Client: The target is a bacterial OmpA-like domain-containing protein: MDLASLRIQFAFDDYSLSTKAKENLEKLATWMSKNPNEKIQIEGHTCDIGTSEYNLALGERRANSAKKYLEGLGISPARISTISYGEERPAVPNTDENNRSKNRRDEFVKIK
The starting minibinder is: LTRRQRRAFRRLRRRYRRRGHRIFVEYVRLLRAAGGDSGGLEDAYDWFDRAANRFRRDYLRDEQALIAQIEREQAQ

Predicted complex (target, then binder):
């Protein structure tokens, strides 16, 4: 399973995970259930609108939203850590709204 | 873009940097006020999430309005 393919984007009204995001988290939870010794880190990322502190907090909220969903699917909290990078690790340059939307995401990384 | 148009984008970005800072400061105050109480923490999280959603919606609206104004000016 390539966890990079399961990254989630945050929807326009971003209180909730989109349907696509939930599909990806369900795939991730299935993989974690089949691989019970694996742990992951959820990385929260934002675009560059706002300040670094604001975006650090926002990234943390978005990573915790995904963690909460996985916990609801039965994954132990001990297997999931979170970190927020805020705006500091863009996937693409923040040049326009199309690109900024790609930076508003969670990434999933295996950890040892 | 003209110098005036570039300045308008910089002003838009600066307005939202100031607003982002204010949201963060209030979020920290709400977290401190909760004092570890789970209900208070949930309220702070809800407040922040709603403020962030309004922030993003307002920014997109304001940016789109600026883009539309620029397009009208370029058509003249």
């Amino acid at each position: 399973m390539d966890l990079a393919s399961l990254r989630i984007q945050f929807a326009f009204d971003d209180y909730s995970l989109s349907t696509k995001a939930k599909e990806n988290l369900e795939k991730l939870a299935t993989w974690m259930s089949k691989n019970p010794n694996e742990k992951i880190q959820i990385e929260g990322h934002t675009c560059d609108i706002g300040t670094s502190e604001y975006n650090l907090a926002l990234g943390e909220r978005r990573a915790n939203s995904a963690k909460k969903y996985l916990e609801g699917l039965g994954i132990s909290p001990a297997r999931i850590s979170t970190i927020s990078y805020g705006e500091e690790r863009p996937a693409v340059p923040n040049t326009d709204e199309n690109n900024r939307s790609k930076n508003r995401r969670d990434e999933f990384v295996k950890i040892k | 873009l003209t110098r005036r148009q570039r300045r308008a984008f910089r002003r838009l970005r600066r307005r939202y940097r100031r607003r982002g800072h204010r949201i963060f400061v209030e979020y920290v105050r709400l977290l401190r006020a909760a004092g570890g109480d789970s209900g208070g923490l949930e309220d702070a999280y809800d407040w922040f999430d709603r403020a962030a959603n309004r922030f993003r919606r307002d920014y997109l609206r304001d940016e789109q309005a600026l883009i539309a104004q620029i397009e009208r000016e370029q058509a003249q």

Consultant: Nothing here is measured; all structures and outcomes are computed predictions.

Client: Would you expect S to A at position 38 to help this binder engage the target?

Consultant: No, predicted engagement seems unaffected. This position in the binder's second helix makes no lasting target contact with either side chain. The starting design remains the running best.

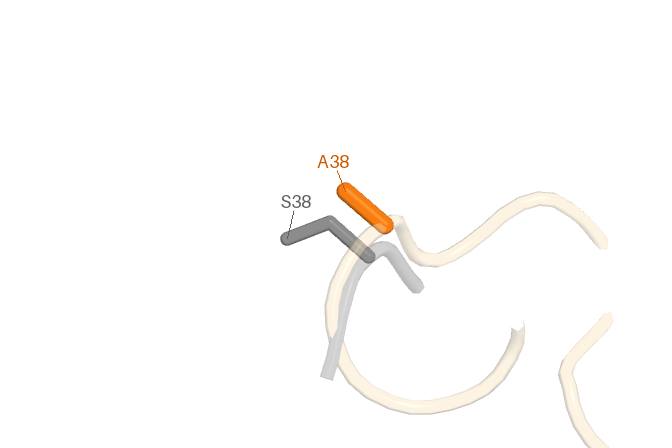
S to A at position 38, with no target residue close enough to draw; close-ups show old side chains gray, new ones orange and target residues blue. These views use one predicted model apiece and draw its polar contacts as dashes; the text counts only contacts that most of the models share.

Client: Say what R to M at position 13, F to Y at 55 and E to N at 63 together do to the interaction.

Consultant: They loosen it greatly in the prediction, leaving no reliable pose. In the running best, binder R13 and F55 rest against target I49, F55 also meets target Y54, and binder E63 forms a salt bridge with target R100. This step cannot separate the swaps' effects.

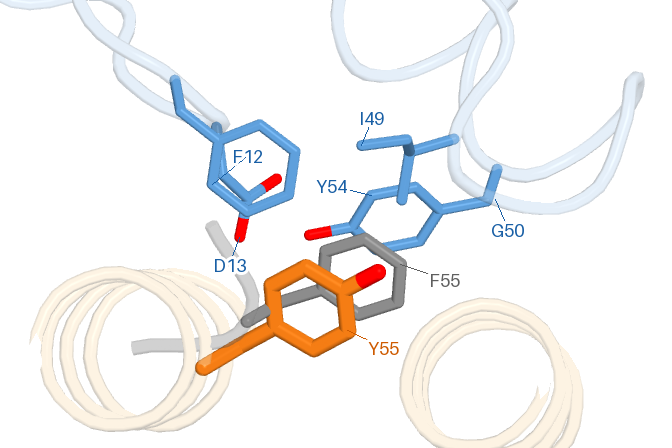
F to Y at position 55, with target F12, I49 and Y54.

Client: Is a variant with F to L at position 48, A to S at 52 and F to M at 55 worth pursuing?

Consultant: No, it is predicted to bind far worse, with no dependable placement. Binder F48 normally lies against target Y54, A57, L58 and R61, while binder A52 grazes that patch and F55 adjoins it. Removing two aromatic rings may strip away too much packing, though no single swap is isolated.

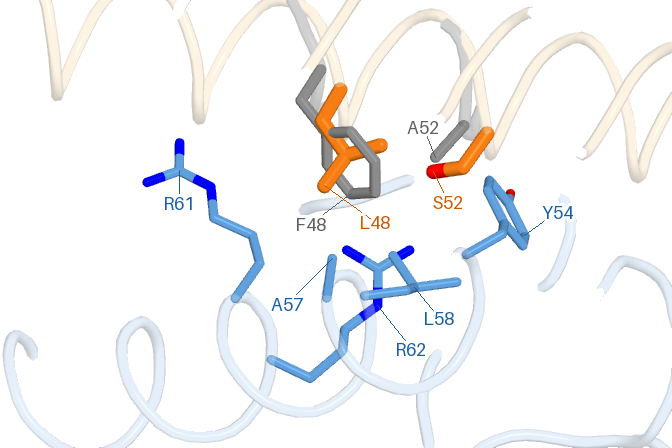
F to L at position 48 and A to S at 52, with target Y54, A57, L58 and R61.

Client: Is it true, as my colleague thinks, that A to L at position 52 alone binds more poorly than the running best?

Consultant: Yes, much more poorly in the model, which finds no convincing pose. Binder A52 only brushes target Y54 and L58, but that apparently does not mean there is room for leucine.

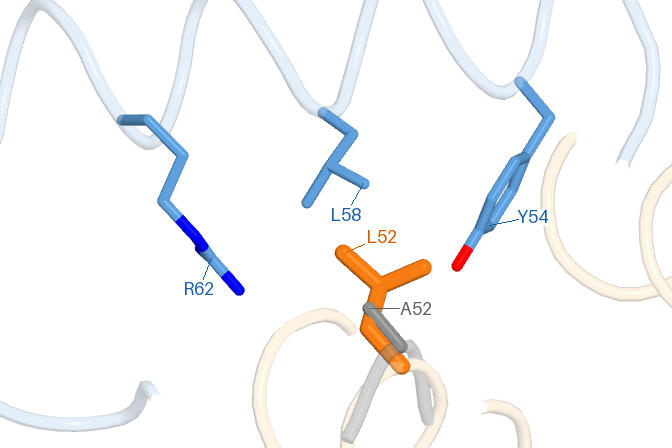
A to L at position 52, laid onto the earlier pose, with target Y54, L58 and R62.

Client: What does L to P at position 60 do to binding?

Consultant: It weakens predicted binding. Binder L60 contacts target F12 and E97; proline keeps only E97, while binder N53 gains a hydrogen bond to target R62. Proline lacks a backbone NH, so it may disturb the second helix.

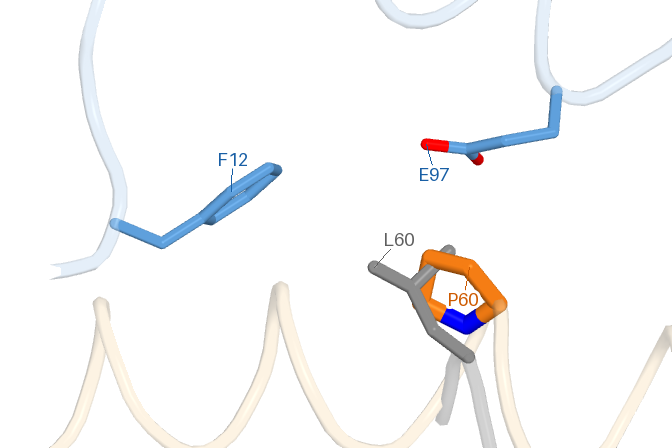
L to P at position 60, with target F12 and E97.

Client: Does F to W at position 48 strengthen binding?

Consultant: No, predicted binding gets much weaker, and no trustworthy pose emerges. Tryptophan is still aromatic, but its double ring is probably too bulky for the site formed by target Y54, A57, L58 and R61.

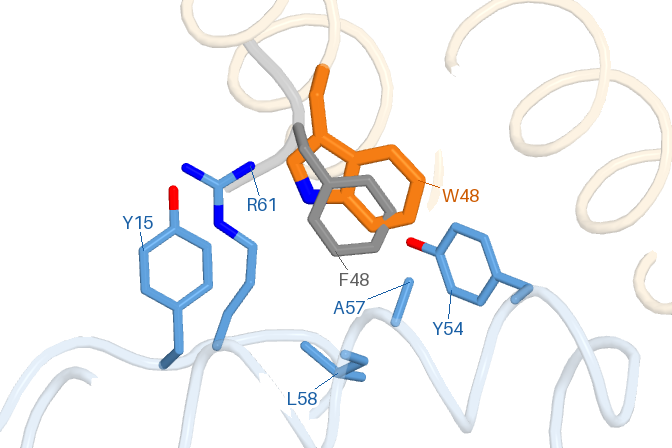
F to W at position 48, with target Y54, A57, L58 and R61.

Client: Would you expect Y to E at position 45 to help?

Consultant: No, it should hinder engagement, by prediction. Binder Y45 leans on target R61. Glutamate keeps that contact and adds salt bridges to target R61 and K68, so the contacts don't explain the decline.

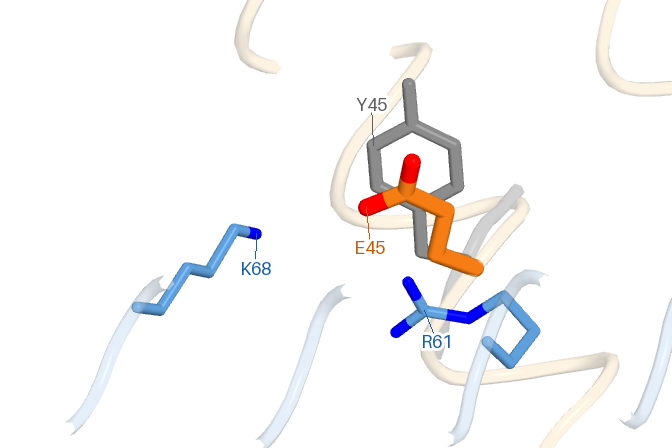
Y to E at position 45, with target R61 and K68.

Client: Say what F to Y at position 48 does to the interaction.

Consultant: It sharply loosens the modelled interaction, leaving the pose uncertain. Tyrosine adds just a hydroxyl, which suggests the site beside target A57 and L58 has little room for an extra polar group.

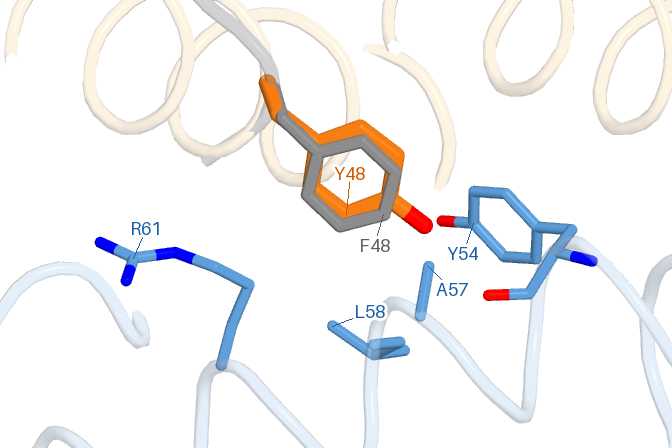
F to Y at position 48, laid onto the earlier pose, with target Y54, A57, L58 and R61.

Client: Is F to Q at position 24 worth pursuing for binding?

Consultant: No, it is predicted to bind far worse, without a credible pose. Binder F24, in the first helix, covers target E53, Y54 and A57. Polar, flexible glutamine probably cannot replace that broad nonpolar face.

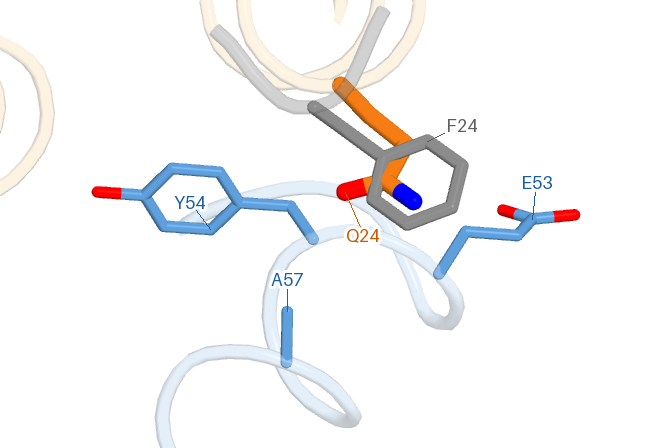
F to Q at position 24, with target E53, Y54 and A57.

Client: My colleague thinks combining F to Y at position 48, R to I at 56 and E to A at 63 binds more poorly than the running best. Is that true?

Consultant: Yes, predicted binding is far poorer, with no settled pose. The swaps remove binder R56, which hydrogen-bonds to the backbone of target A11 and F12, and binder E63, which pairs with target R100. But tyrosine at 48 is disruptive alone, so this says little about the other two.

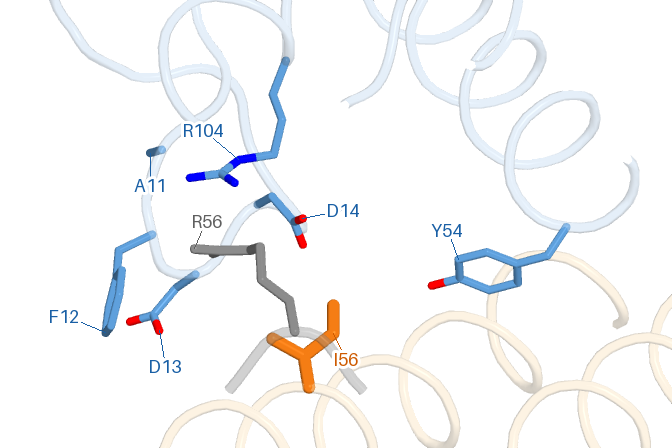
R to I at position 56, laid onto the earlier pose, with target A11, F12 and R104.

Client: What does F to K at position 24 do to binding?

Consultant: It greatly weakens predicted binding, and the binder has no reliable placement. Lysine could in principle pair with target E53, but that apparently cannot replace the ring's packing against target Y54 and A57.

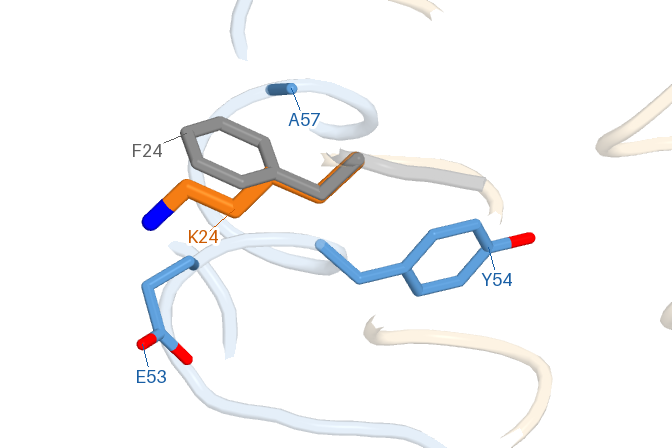
F to K at position 24, laid onto the earlier pose, with target E53, Y54 and A57.

Client: Does F to D at position 24 strengthen binding?

Consultant: No, predicted binding gets weaker. The binder adopts a different pose, where aspartate hydrogen-bonds to target T51 and the backbone of target S52 and E53. It still touches E53 but loses target Y54 and A57, and the new bonds seem not to compensate.

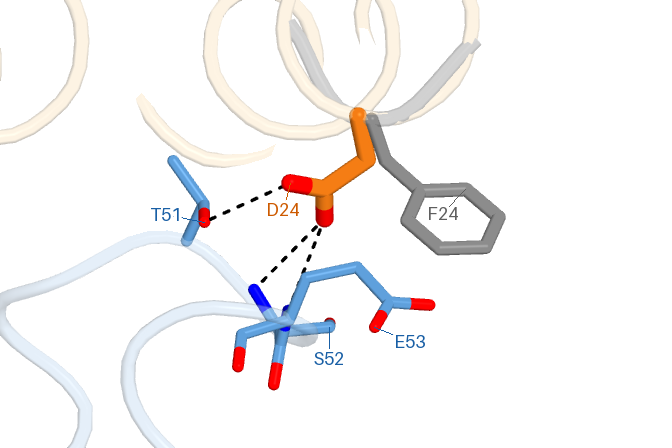
F to D at position 24, with the old binder laid onto the new pose, beside target T51, S52 and E53.

Client: Would you expect Y to N at position 27, F to W at 55 and L to N at 60 to help together?

Consultant: No, they are predicted to hinder engagement severely, leaving no clear pose. Polar asparagines replace binder Y27, which meets target A57, and binder L60, which meets target F12 and E97. Tryptophan adds bulk near target I49 and Y54. Any of these could contribute.

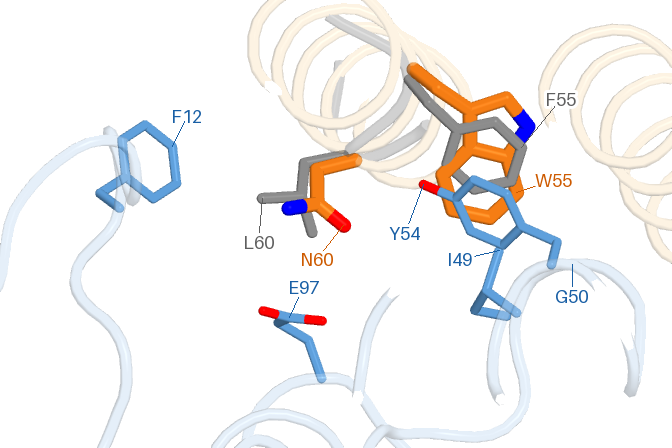
F to W at position 55 and L to N at 60, laid onto the earlier pose, with target F12, I49, Y54 and E97.

Client: Say what F to E at position 24 does to the interaction.

Consultant: It loosens the computed interaction greatly, with no dependable pose. Glutamate removes the ring and would put negative charge near target E53. Since neutral and positive replacements also suffer, lost packing is the likelier common cause.

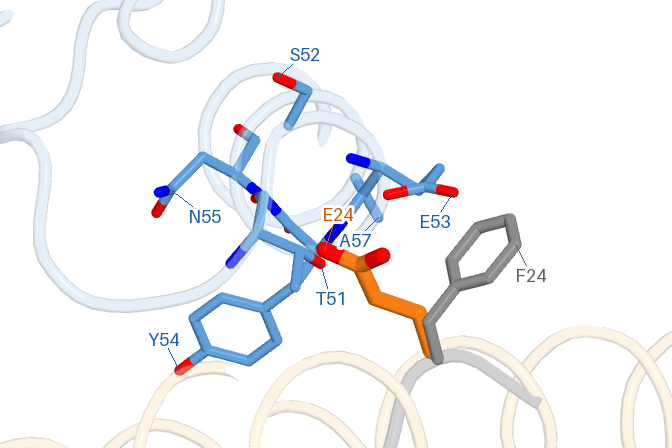
F to E at position 24, laid onto the earlier pose, with target E53, Y54 and A57.

Client: Is G to E at position 20 worth pursuing?

Consultant: No, it is expected to bind far worse, and the pose is unresolved. Binder G20 lightly touches target T51 and Y54. Having no side chain probably lets the first helix approach closely, where glutamate would crowd it.

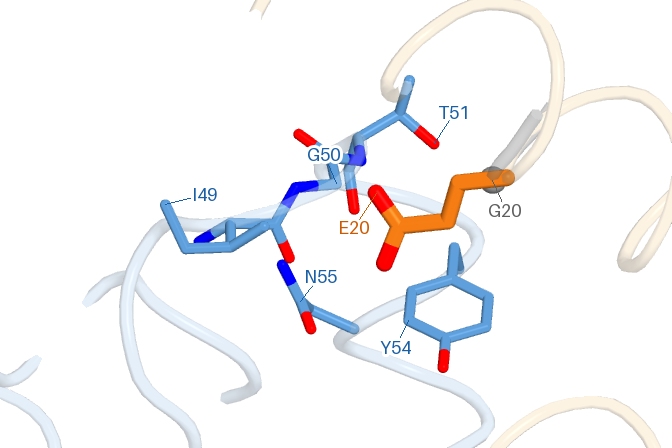
G to E at position 20, laid onto the earlier pose, with target T51 and Y54.

Client: Is my colleague correct that L to I at position 60 binds more poorly than the running best?

Consultant: No, it is predicted to bind more strongly, and it becomes the running best. Isoleucine keeps the contact with target E97 but here loses target F12, as proline does, so the contacts don't explain the gain.

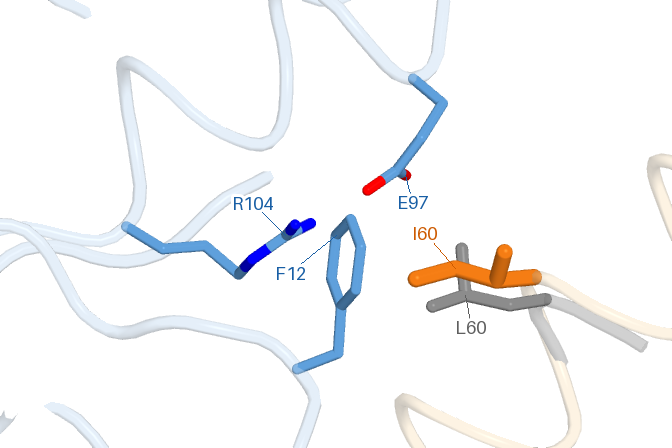
L to I at position 60, with target F12, E97 and R104.

Client: What do Y to H at position 45, F to T at 55 and R to G at 56 do on top of that?

Consultant: They strengthen predicted binding, and all three join I60 in the running best. Histidine keeps the contact with target R61, while threonine leaves target I49 and only skims target Y54. Glycine gives up the arginine's backbone hydrogen bonds but removes a positive charge near target R62 and R104.

Meanwhile, binder N53 gains contact with target F12, and binder R57 gains a hydrogen bond to F12's backbone and a salt bridge with target D14. Less repulsion and a new grip on this loop may explain the gain, but no swap can be credited alone.

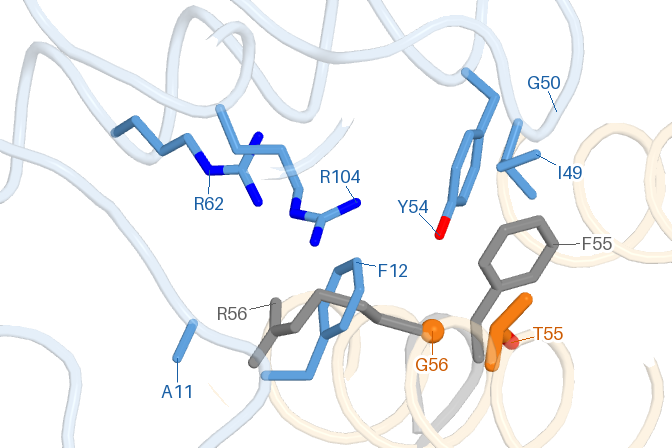
R to G at position 56 and F to T at 55, with target F12, Y54, R62 and R104.

Client: Does F to L at position 48, alone on this running best, strengthen binding?

Consultant: No, predicted binding gets much weaker. Leucine loses target L58 and only grazes target Y54, A57 and R61. The pose shifts, separating binder R17 from target G50 and binder A52 from target Y54, and breaking binder N53's hydrogen bond to the backbone of target D13. Being hydrophobic seems insufficient without the ring's shape.

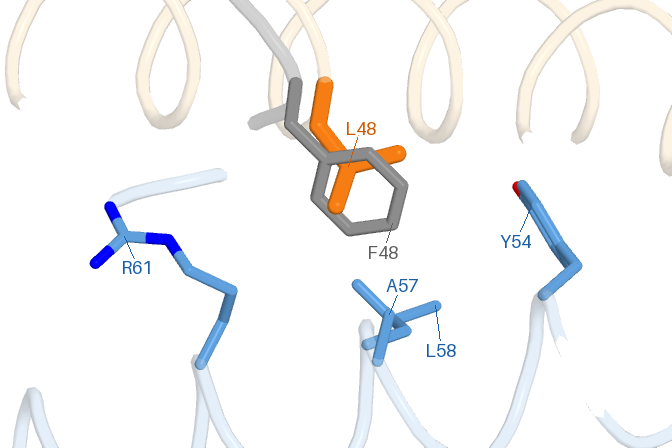
F to L at position 48, with target Y54, A57, L58 and R61.

Client: Would you expect R to H at position 17, N to W at 53 and R to Y at 57 to help?

Consultant: No, they should hinder predicted engagement. Histidine keeps the contacts with target G50 and T51. Tryptophan spreads across target F12 to Y15, bonding to the backbone of F12 instead of D13, and binder E42 gains a salt bridge with target K68. However, tyrosine loses binder R57's hydrogen bond to target F12 and salt bridge with target D14. That loss may outweigh the gains, though it isn't isolated.

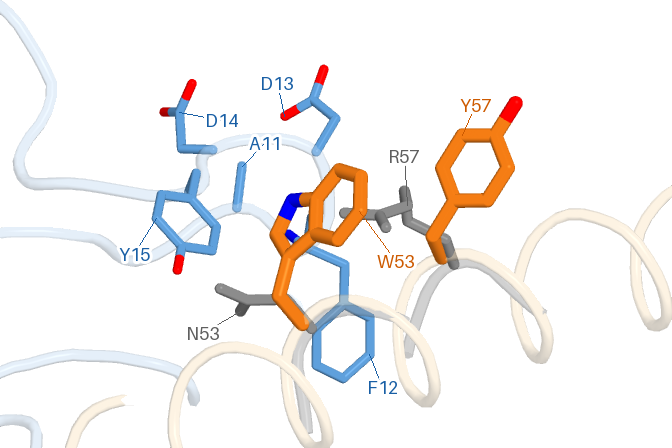
N to W at position 53 and R to Y at 57, with target F12, D13, D14 and Y15.

Client: Which design is best overall?

Consultant: The one carrying H45, T55, G56 and I60. It is predicted to bind far better than the start, with a confidently modelled interface: LTRRQRRAFRRLRRRYRRRGHRIFVEYVRLLRAAGGDSGGLEDAHDWFDRAANRTGRDYIRDEQALIAQIEREQAQ

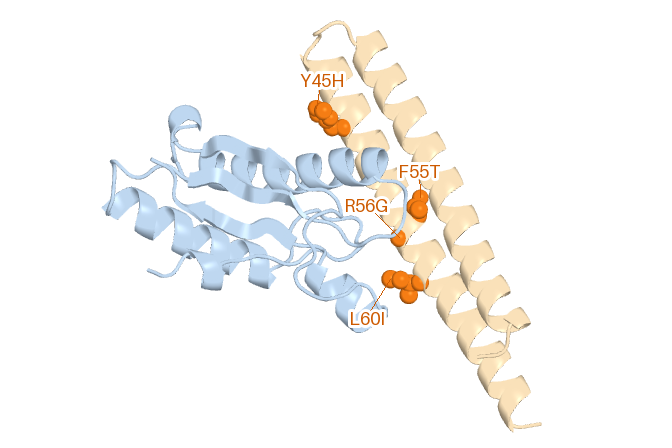
The final complex, with the target pale blue, the binder pale orange and side chains that differ from the start as orange spheres.

Client: What does this target want from a binder?

Consultant: The predictions favor phenylalanine at binder positions 24 and 48, against the target helix bearing Y54 and A57, with small residues at binder 20 and 52. They favor isoleucine at 60, which meets target F12 and E97 in the final model, and H45, T55 and G56 as a set.

Around that core, binder R13, D49, R57 and E63 form salt bridges with target D48, R61, D14 and R100, respectively, and binder N53 hydrogen-bonds to the backbone of target D13. None of these is tested alone.

The predictions argue against polar or charged residues at binder 24, leucine, tyrosine or tryptophan at 48, bulk at 20 or 52, proline at 60 and glutamate at 45.